The starting design was an antibody Fv directed at a DUF2267 domain-containing protein from Siculibacillus lacustris. All structures and binding outcomes described here came from computation, not from measurement. Residues are numbered sequentially along each chain, not by an antibody scheme.

Target: MTLPRDYVRAFQDFEQFLGDLKDSTLLATHNVAYAETRAVLHVFRRRLTAEQGLAFATVLPPLLRALFVEDWPIGAPVARFGDPDDLAAEVAAEREPHNVAPSSAIADVAATLRRHVDRVALDQVLAALPDGARAYWRA

Starting design: VH: QVQLVQSGAELKKPGSSVKVSCKASGYIITNHITNWVKQAPGQGLEWIGRIFALKDKIHYNQDFKDKATLTVDKSTNTAYMELSSLRSEDTAVYYCARDLLPDLHDWGQGTLVTVSS VL: DIQMTQSPSTLSASVGDRVTITCKASENIDNYLSWYQQKPGKAPKLLIYGASNLETGVPSRFSGSGSGTDFTLTISSLQPDDFATYYCGQSKSVLRTFGQGTKVEVK

The predicted pose of the binder on its target:
Amino acid sequence: MTLPRDYVRAFQDFEQFLGDLKDSTLLATHNVAYAETRAVLHVFRRRLTAEQGLAFATVLPPLLRALFVEDWPIGAPVARFGDPDDLAAEVAAEREPHNVAPSSAIADVAATLRRHVDRVALDQVLAALPDGARAYWRA
Amino acid sequence: QVQLVQSGAELKKPGSSVKVSCKASGYIITNHITNWVKQAPGQGLEWIGRIFALKDKIHYNQDFKDKATLTVDKSTNTAYMELSSLRSEDTAVYYCARDLLPDLHDWGQGTLVTVSS
Amino acid sequence: DIQMTQSPSTLSASVGDRVTITCKASENIDNYLSWYQQKPGKAPKLLIYGASNLETGVPSRFSGSGSGTDFTLTISSLQPDDFATYYCGQSKSVLRTFGQGTKVEVK
């Protein structure tokens, strides 16, 4: 049985993203890179309304988009961005009990994302989001 | 269950130092920001500083930068605050608190430090 | 430093009263304001975060409002468990600051 072409491509793109993140930051496995990516995406989405989140999701590759929206508690209060160290601590807490988040997790995922999306489209979407969104994804 | 347990009350003489401990359970202290707060008798809350061991970042209230030293021991999952050159105005209850969404939610029970001649 | 000024410093009230406490910031802190309750001999307890969001387990008689520099904590119908000292605290800056506190005591 042959999978639809779009599904095969989406998986390949996702694997390339995780491989790039893993190899460029010396993470041990794709599973660690996956968990780190999920944490960084979910901490970011907490600062967005559902409408803003959908706007951001349009620039993501398909499986990153699926990961971004996974288990979203729509209607929860929108969080502030705050200080970069607050955001880094929140990402690290998201990874508990695994305790494998490096202190550079946000910057590492941001740099990898910019290599795997249309950077002009990303910057345009970020400009329409709350203050702090552009800084979050700055590599 | 998340819990912060602080060391017991201290009675100290002027000019000495004290090291207050704050042991975390239910989470990994290096992955979180720990704040320290002073409350003098009958007074309000005064922020001392915070430590984020994962990034080796410490911020102090200017009023405490020559008084307090914040550290974390990863092996014991414990944050510490050392107060130096103790004076009577350092008599207070000292709290540790975890900084996580939504804010300072998890607090230690407090440690009374009494400085008397 | 961002200064936080609470009023009143002390408030006498009876069970069932509507209680209002105000907090003013010396500069814009958006909605980065929390309210804490403290009872004698106990650590502060987070009631409200982000100016208006109730923390889990906090009774609905508590509410918060405001943004920018002017904030209000309201207890719609004071209960015996609500006699305590209340603090506002800002987290817009890394250098956290608190209001001086408002003691709500029995009339």

The heavy chain made most of the contacts, lying across a target helix that alternates acidic residues with patches of alanine. Heavy Arg50 formed salt bridges with target Asp83 and Asp86, and heavy Lys55 and Lys57 both paired with Asp85. Heavy Ile33 and Phe52 covered the helix around Ala89, while CDR-H1 reached toward Glu96. The light chain rested on the preceding target loop, at Pro77, Arg80 and Asp83.

## Step 1: heavy Lys55Leu

The thing to know about heavy Lys55Leu was that it greatly weakened the predicted interaction. The lysine, in CDR-H2, had formed a salt bridge with target Asp85 and leaned on Ser103. With leucine, the complex could not be modelled reliably. Losing a positive partner for the aspartate was the likely cause.

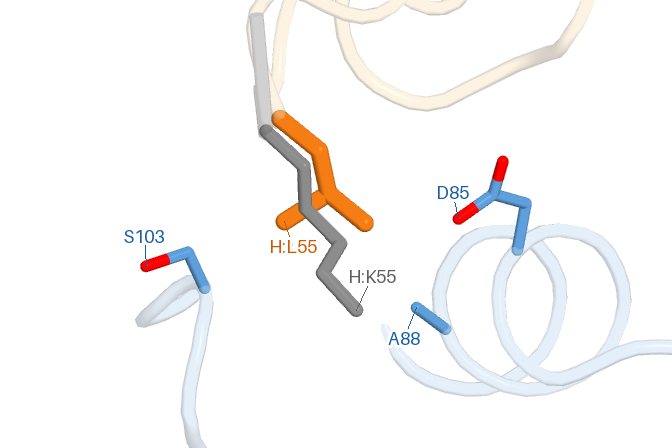
Heavy Lys55Leu with target Asp85, Ala88 and Ser103, showing the old side chain in gray, the new one in orange and target residues in blue. The close-ups each come from a single predicted structure, whose polar contacts are dashed; the text counts only contacts that most of the models share.

## Step 2: heavy Leu101Pro

For the heavy Leu101Pro variant, expected binding was stronger than for the starting design. Both side chains lay against target Glu90, so the contacts did not explain the gain. Proline restricts the backbone and may have held CDR-H3 in a suitable shape. This became the best design so far.

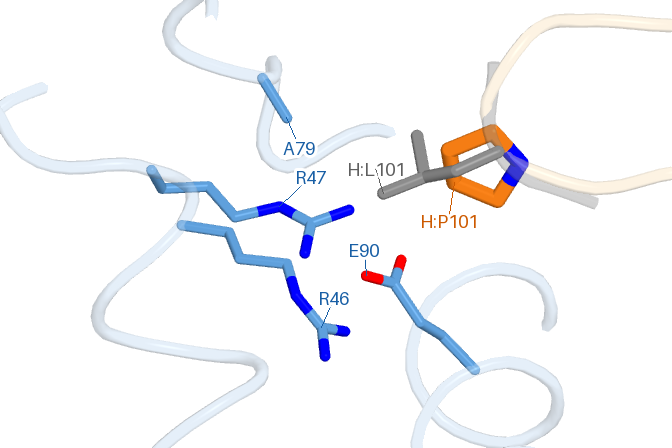
Heavy Leu101Pro with target Arg46, Arg47, Ala79 and Glu90.

## Step 3: heavy Lys55Arg

With heavy Lys55Arg applied, predicted binding was enhanced. Arginine kept the salt bridge to target Asp85, packed against Ala88 and hydrogen-bonded to the backbone of Ser103. Its longer reach and broad guanidinium group apparently let it engage the helix and the neighboring loop together, although heavy Ile33 lost contact with Asp85. The substitution was carried forward with Pro101.

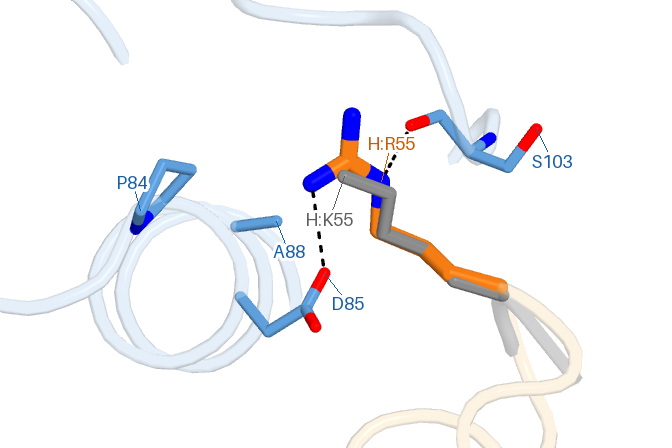
Heavy Lys55Arg with target Pro84, Asp85, Ala88 and Ser103.

## Step 4: heavy Phe52Trp with light Tyr32Phe/Val94Phe

Taken as a set, heavy Phe52Trp and light Tyr32Phe/Val94Phe appeared to disfavor modelled binding strongly. Heavy Phe52 had covered target Asp85, Ala88 and Ala89, while light Tyr32 lay on Arg80 and light Val94 on Asp83. No dependable pose emerged. Two side chains grew and one lost a hydroxyl, and their effects could not be separated.

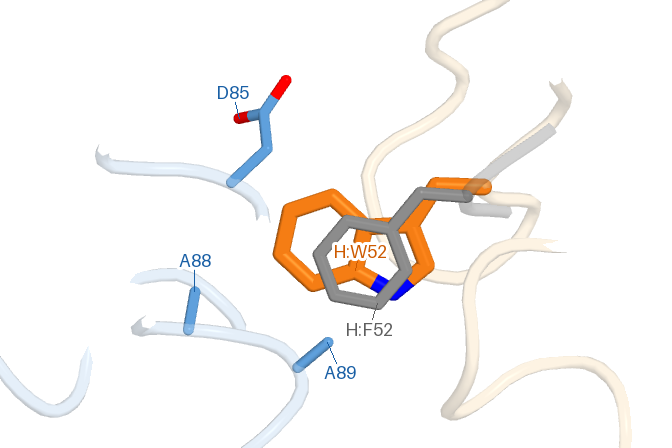
Heavy Phe52Trp with target Asp85, Ala88 and Ala89.

## Step 5: heavy Leu54Ile with light Tyr32Trp/Ser91Gly

For heavy Leu54Ile with light Tyr32Trp/Ser91Gly, computed binding was much weaker. Heavy Leu54 had rested on target Ala101 and Ser103. Light Tyr32 had packed against Arg80, to which light Ser91 made a backbone hydrogen bond. The variant's placement was uncertain, and any of the substitutions might have contributed.

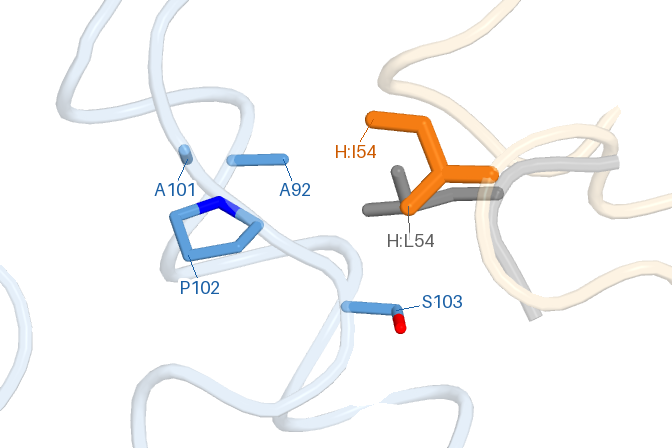
Heavy Leu54Ile with target Ala92, Ala101, Pro102 and Ser103.

## Step 6: heavy Pro101Lys

For the heavy Pro101Lys variant, the predicted strength of binding fell. The proline by now had no persistent target contact, whereas lysine lay against target Glu90 without forming a salt bridge. That an added contact brought no benefit fitted the idea that proline served mainly to shape the loop.

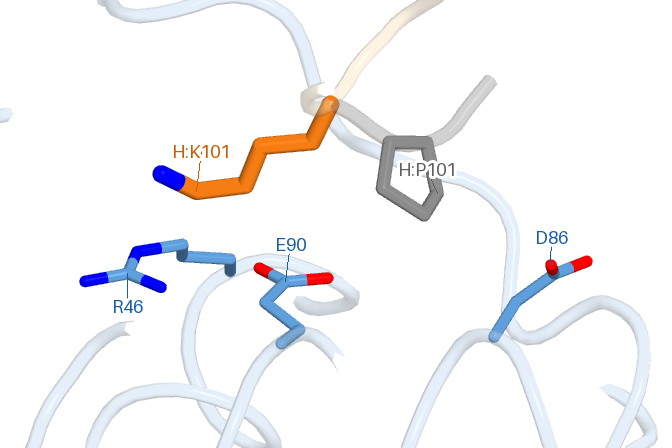
Heavy Pro101Lys with target Arg46, Asp86 and Glu90.

## Step 7: heavy Arg50Tyr

Heavy Arg50Tyr greatly weakened the modelled interaction. Salt bridges to target Asp83 and Asp86 gave way to a hydrogen bond with Asp85. Heavy Ile33 shifted from Asp86 to Asp85, heavy Arg55 lost its bond to Ser103, and light Asn53 left Pro77. A neutral hydroxyl seemed a poor replacement for a charge shared between two carboxylates.

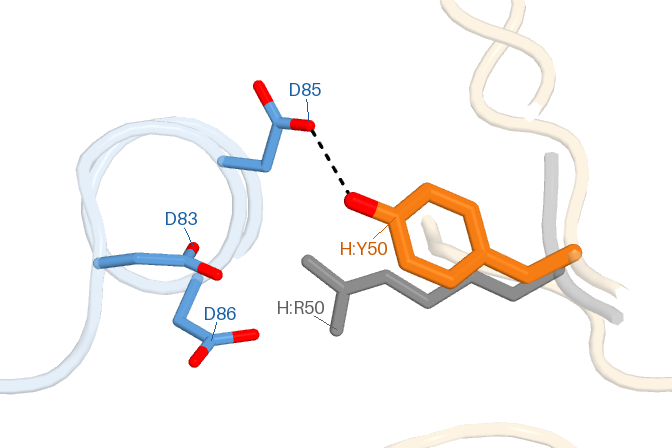
Heavy Arg50Tyr with target Asp83, Asp85 and Asp86.

## Step 8: heavy Arg55Ser

For the heavy Arg55Ser variant, binding was expected to be weaker than for the best design so far. Serine only grazed target Asp85 and Ser103, giving up the salt bridge, the backbone hydrogen bond and the packing on Ala88. Together with the leucine result, this suggested that the position needed both reach and positive charge.

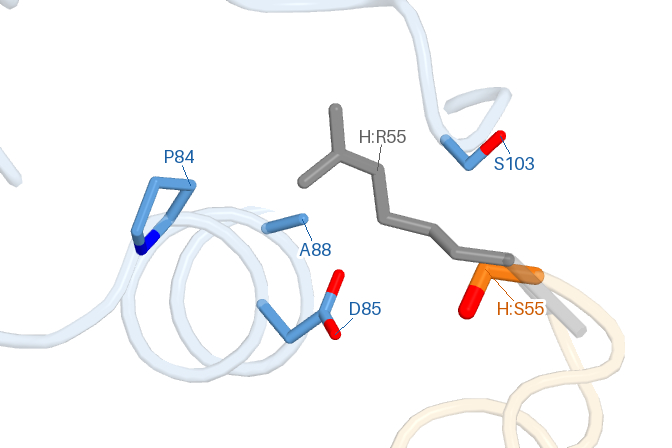
Heavy Arg55Ser with target Pro84, Asp85, Ala88 and Ser103.

## Step 9: heavy Leu54Met

With heavy Leu54Met applied, binding was predicted to be sharply reduced. Methionine kept target Ser103 but exchanged Ala101 for Ala88 and Ala92. Heavy Asn31 gained contact with Val100, and light Ser91 lost its backbone bond to Arg80. These shifts did not readily explain so large a loss, though the more flexible side chain may have seated less well.

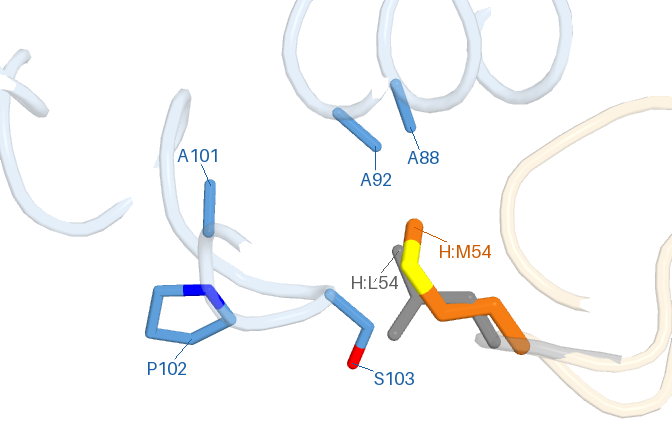
Heavy Leu54Met with target Ala88, Ala92, Ala101, Pro102 and Ser103.

## Step 10: heavy Asn31Asp

Taken on its own, heavy Asn31Asp appeared highly unfavorable to predicted binding. The asparagine, in CDR-H1, had lain on target Ala92, and the variant gave no trustworthy pose. The two side chains have nearly the same shape, so the probable trouble was a new negative charge near target Glu96.

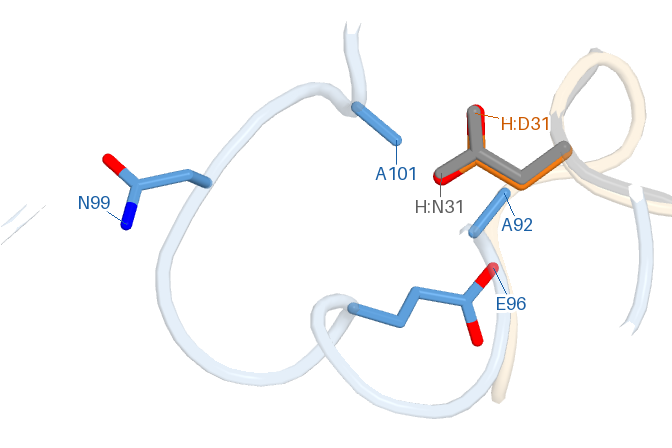
Heavy Asn31Asp, laid onto the earlier design's pose, with target Ala92, Glu96, Asn99 and Ala101.

## Step 11: heavy His32Tyr/Leu54Phe/Lys57Ser

Computed binding for heavy His32Tyr/Leu54Phe/Lys57Ser was far weaker. His32 had packed on target Ala93 and hydrogen-bonded to Glu96, Leu54 had met Ala101 and Ser103, and Lys57 had paired with Asp85. The variant could not be positioned with confidence. Added bulk or lost charge could each have been responsible.

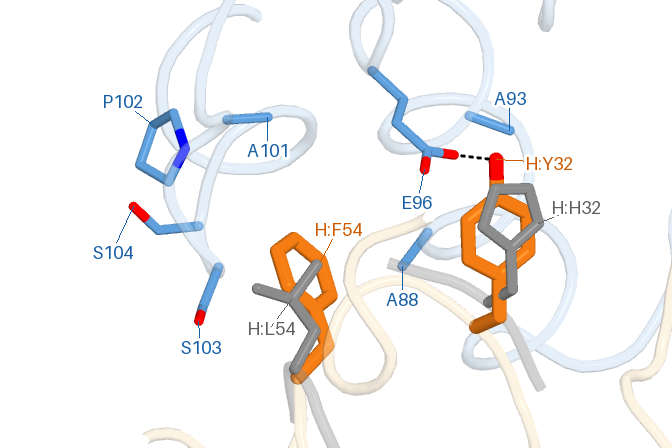
Heavy Leu54Phe and His32Tyr with target Ala88, Ala93, Glu96 and the stretch from Ala101 to Ser104.

## Step 12: heavy Ile28Thr/Lys57Ser with light Tyr32Trp

For the variant combining heavy Ile28Thr/Lys57Ser with light Tyr32Trp, the predicted strength of binding held about steady. Heavy Thr28 lost the packing on target Glu96 but kept the backbone hydrogen bond. Heavy Ser57 replaced the salt bridge to Asp85 with a hydrogen bond, and heavy Ile33 regained that aspartate. Light Trp32 still lay on Arg80.

This hinted that the large losses in steps 5 and 11 came from the other substitutions there, although compensation here was possible. The variant was not kept.

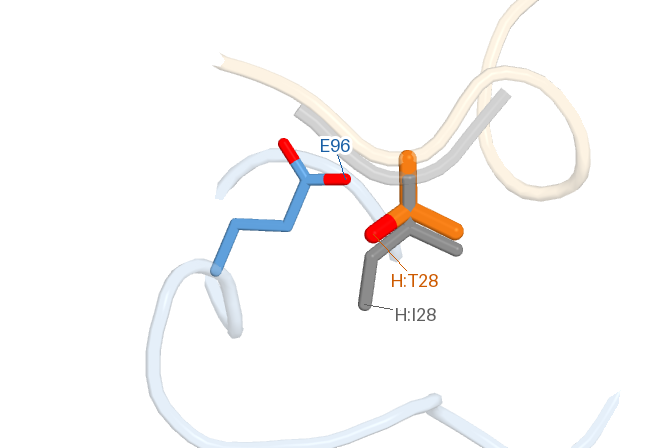
Heavy Ile28Thr with target Glu96.

## Step 13: heavy Ile28Tyr

Heavy Ile28Tyr left the predicted interaction essentially alone. Tyrosine kept both contacts with target Glu96 and extended to Asn99 and Val100, while heavy Asn31 gained a hydrogen bond to the backbone of Ala101. Isoleucine, threonine and tyrosine all made the same backbone bond, which suggested that the side chain mattered little. Ile28 stayed.

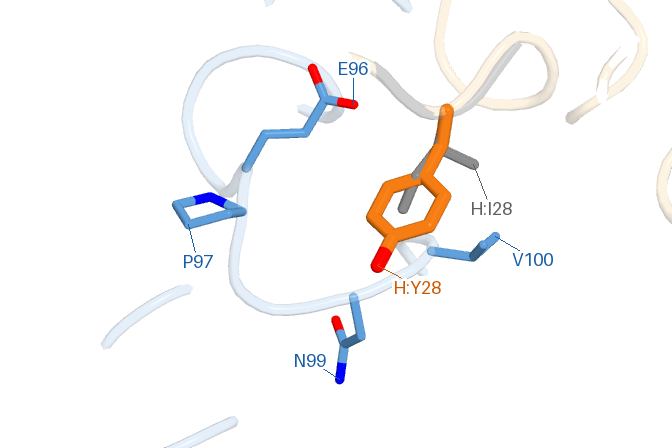
Heavy Ile28Tyr with target Glu96, Pro97, Asn99 and Val100.

## Step 14: heavy Asp99Thr/Pro102Leu/Leu104Phe

For the heavy Asp99Thr/Pro102Leu/Leu104Phe variant, expected binding was stronger than for the best design so far. Within CDR-H3, Thr99 removed a negative charge that had sat close to target Asp86. Leu102 packed on Arg80, Gly82 and Asp86, where proline had made no lasting contact. Position 104 had no stable target contact before or after.

Light Asn31 also gained contact with Arg80, light Tyr32 bonded to the backbone of Phe81, and heavy Ile33 picked up Asp85, while light Ser91 lost its backbone bond to Arg80. Relief of repulsion and new packing were both plausible causes, but neither was isolated. All three substitutions were carried forward.

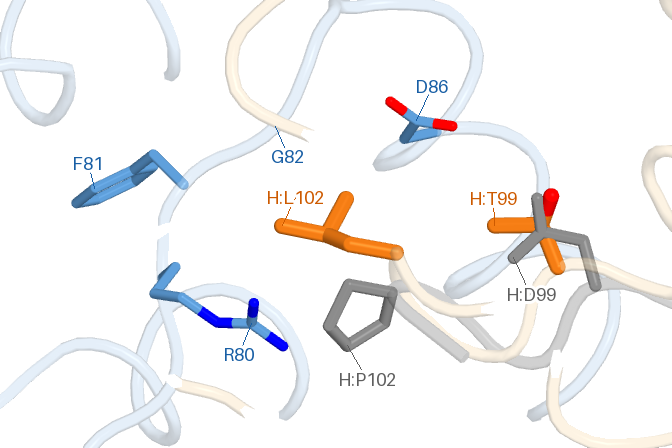
Heavy Pro102Leu and Asp99Thr with target Arg80, Phe81, Gly82 and Asp86.

## Step 15: heavy His32Ile/Arg50Phe/Pro101Tyr

With heavy His32Ile/Arg50Phe/Pro101Tyr applied, modelled binding was severely reduced, and no credible pose was found. The new side chains could not reproduce the His32 hydrogen bond to target Glu96 or the Arg50 salt bridges to Asp83 and Asp86. Pro101 had only brushed Arg47, Asp86 and Glu90. Step 7 made the arginine's loss a suspect, without clearing the others.

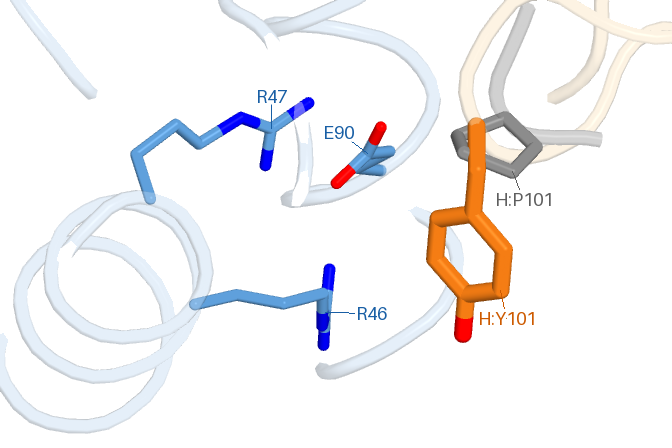
Heavy Pro101Tyr with target Arg46, Arg47 and Glu90.

## Step 16: heavy Phe52Trp

Taken on its own, heavy Phe52Trp appeared to disfavor predicted binding strongly. Tryptophan still covered target Asp85, Ala88 and Ala89 and also reached Ser103. However, heavy Arg55 lost its salt bridge to Asp85 and its packing on Ala88, and its hydrogen bond moved from the backbone of Ser103 to the side chain. The larger ring probably crowded the arginine out, which may also have contributed in step 4.

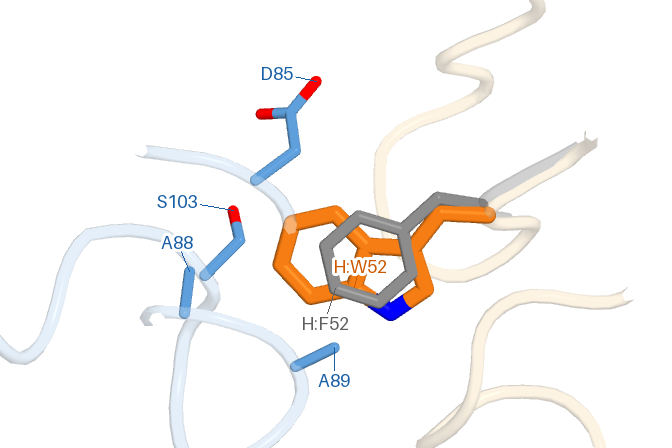
Heavy Phe52Trp with target Asp85, Ala88, Ala89 and Ser103.

## Step 17: light Tyr49Arg

For light Tyr49Arg, computed binding was about unaltered. This framework tyrosine had only skimmed target Pro77 and Arg80. Arginine put a like charge near Arg80, while light Ser91 gained a hydrogen bond to it. The effects may have cancelled, or the position may have been too peripheral to matter. Tyr49 was retained.

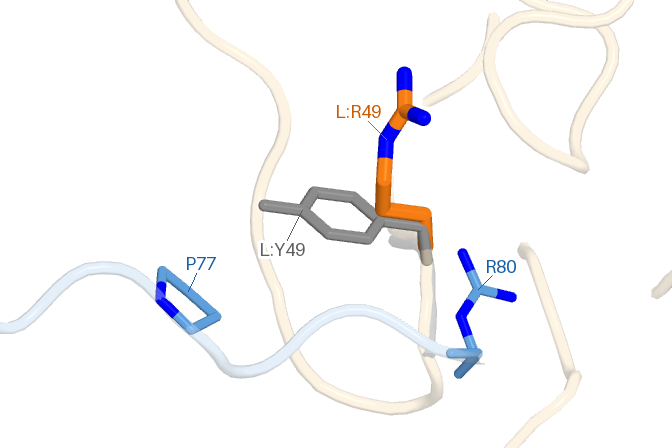
Light Tyr49Arg with target Pro77 and Arg80.

## The overall best design

The best design came from step 14 and carried heavy Lys55Arg/Asp99Thr/Leu101Pro/Pro102Leu/Leu104Phe, with the light chain unchanged. It was predicted to bind far better than the start, through a confidently modelled interface that included a salt bridge from heavy Asp103 to target Arg80.

Final design: VH: QVQLVQSGAELKKPGSSVKVSCKASGYIITNHITNWVKQAPGQGLEWIGRIFALRDKIHYNQDFKDKATLTVDKSTNTAYMELSSLRSEDTAVYYCARTLPLDFHDWGQGTLVTVSS VL: DIQMTQSPSTLSASVGDRVTITCKASENIDNYLSWYQQKPGKAPKLLIYGASNLETGVPSRFSGSGSGTDFTLTISSLQPDDFATYYCGQSKSVLRTFGQGTKVEVK

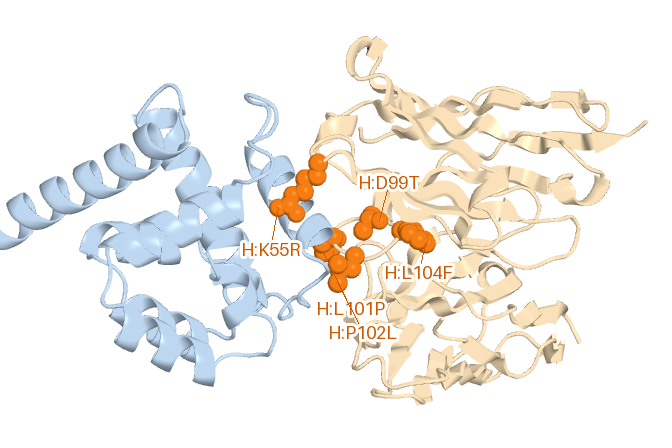
The whole final complex, with the target in pale blue, the binder in pale orange and side chains that differ from the start as orange spheres.

## What this target wants

The predictions favored positive charge facing the target's aspartates: arginine at heavy 50 for Asp83 and Asp86, and arginine over lysine at heavy 55 for Asp85 and the Ser103 backbone. Beside these, they favored phenylalanine at heavy 52 over Ala88 and Ala89, and leucine at heavy 54 against Ser103. Neutral polar residues at heavy 31 and 32 suited Glu96, though His32 was never varied alone.

In CDR-H3, they favored proline at 101 and, as a group, Thr99, Leu102 and Phe104, which placed a neutral residue by target Asp86 and a hydrophobic one against the Arg80 loop. Heavy 28 and light 49 were tolerant, as were heavy 57 and light 32 in one combination.

The changes to avoid, by these predictions, were removing the charge at heavy 50 or 55, placing an acid at heavy 31, and putting tryptophan at heavy 52 or methionine at heavy 54. Extra contacts were of little use when they displaced a salt bridge.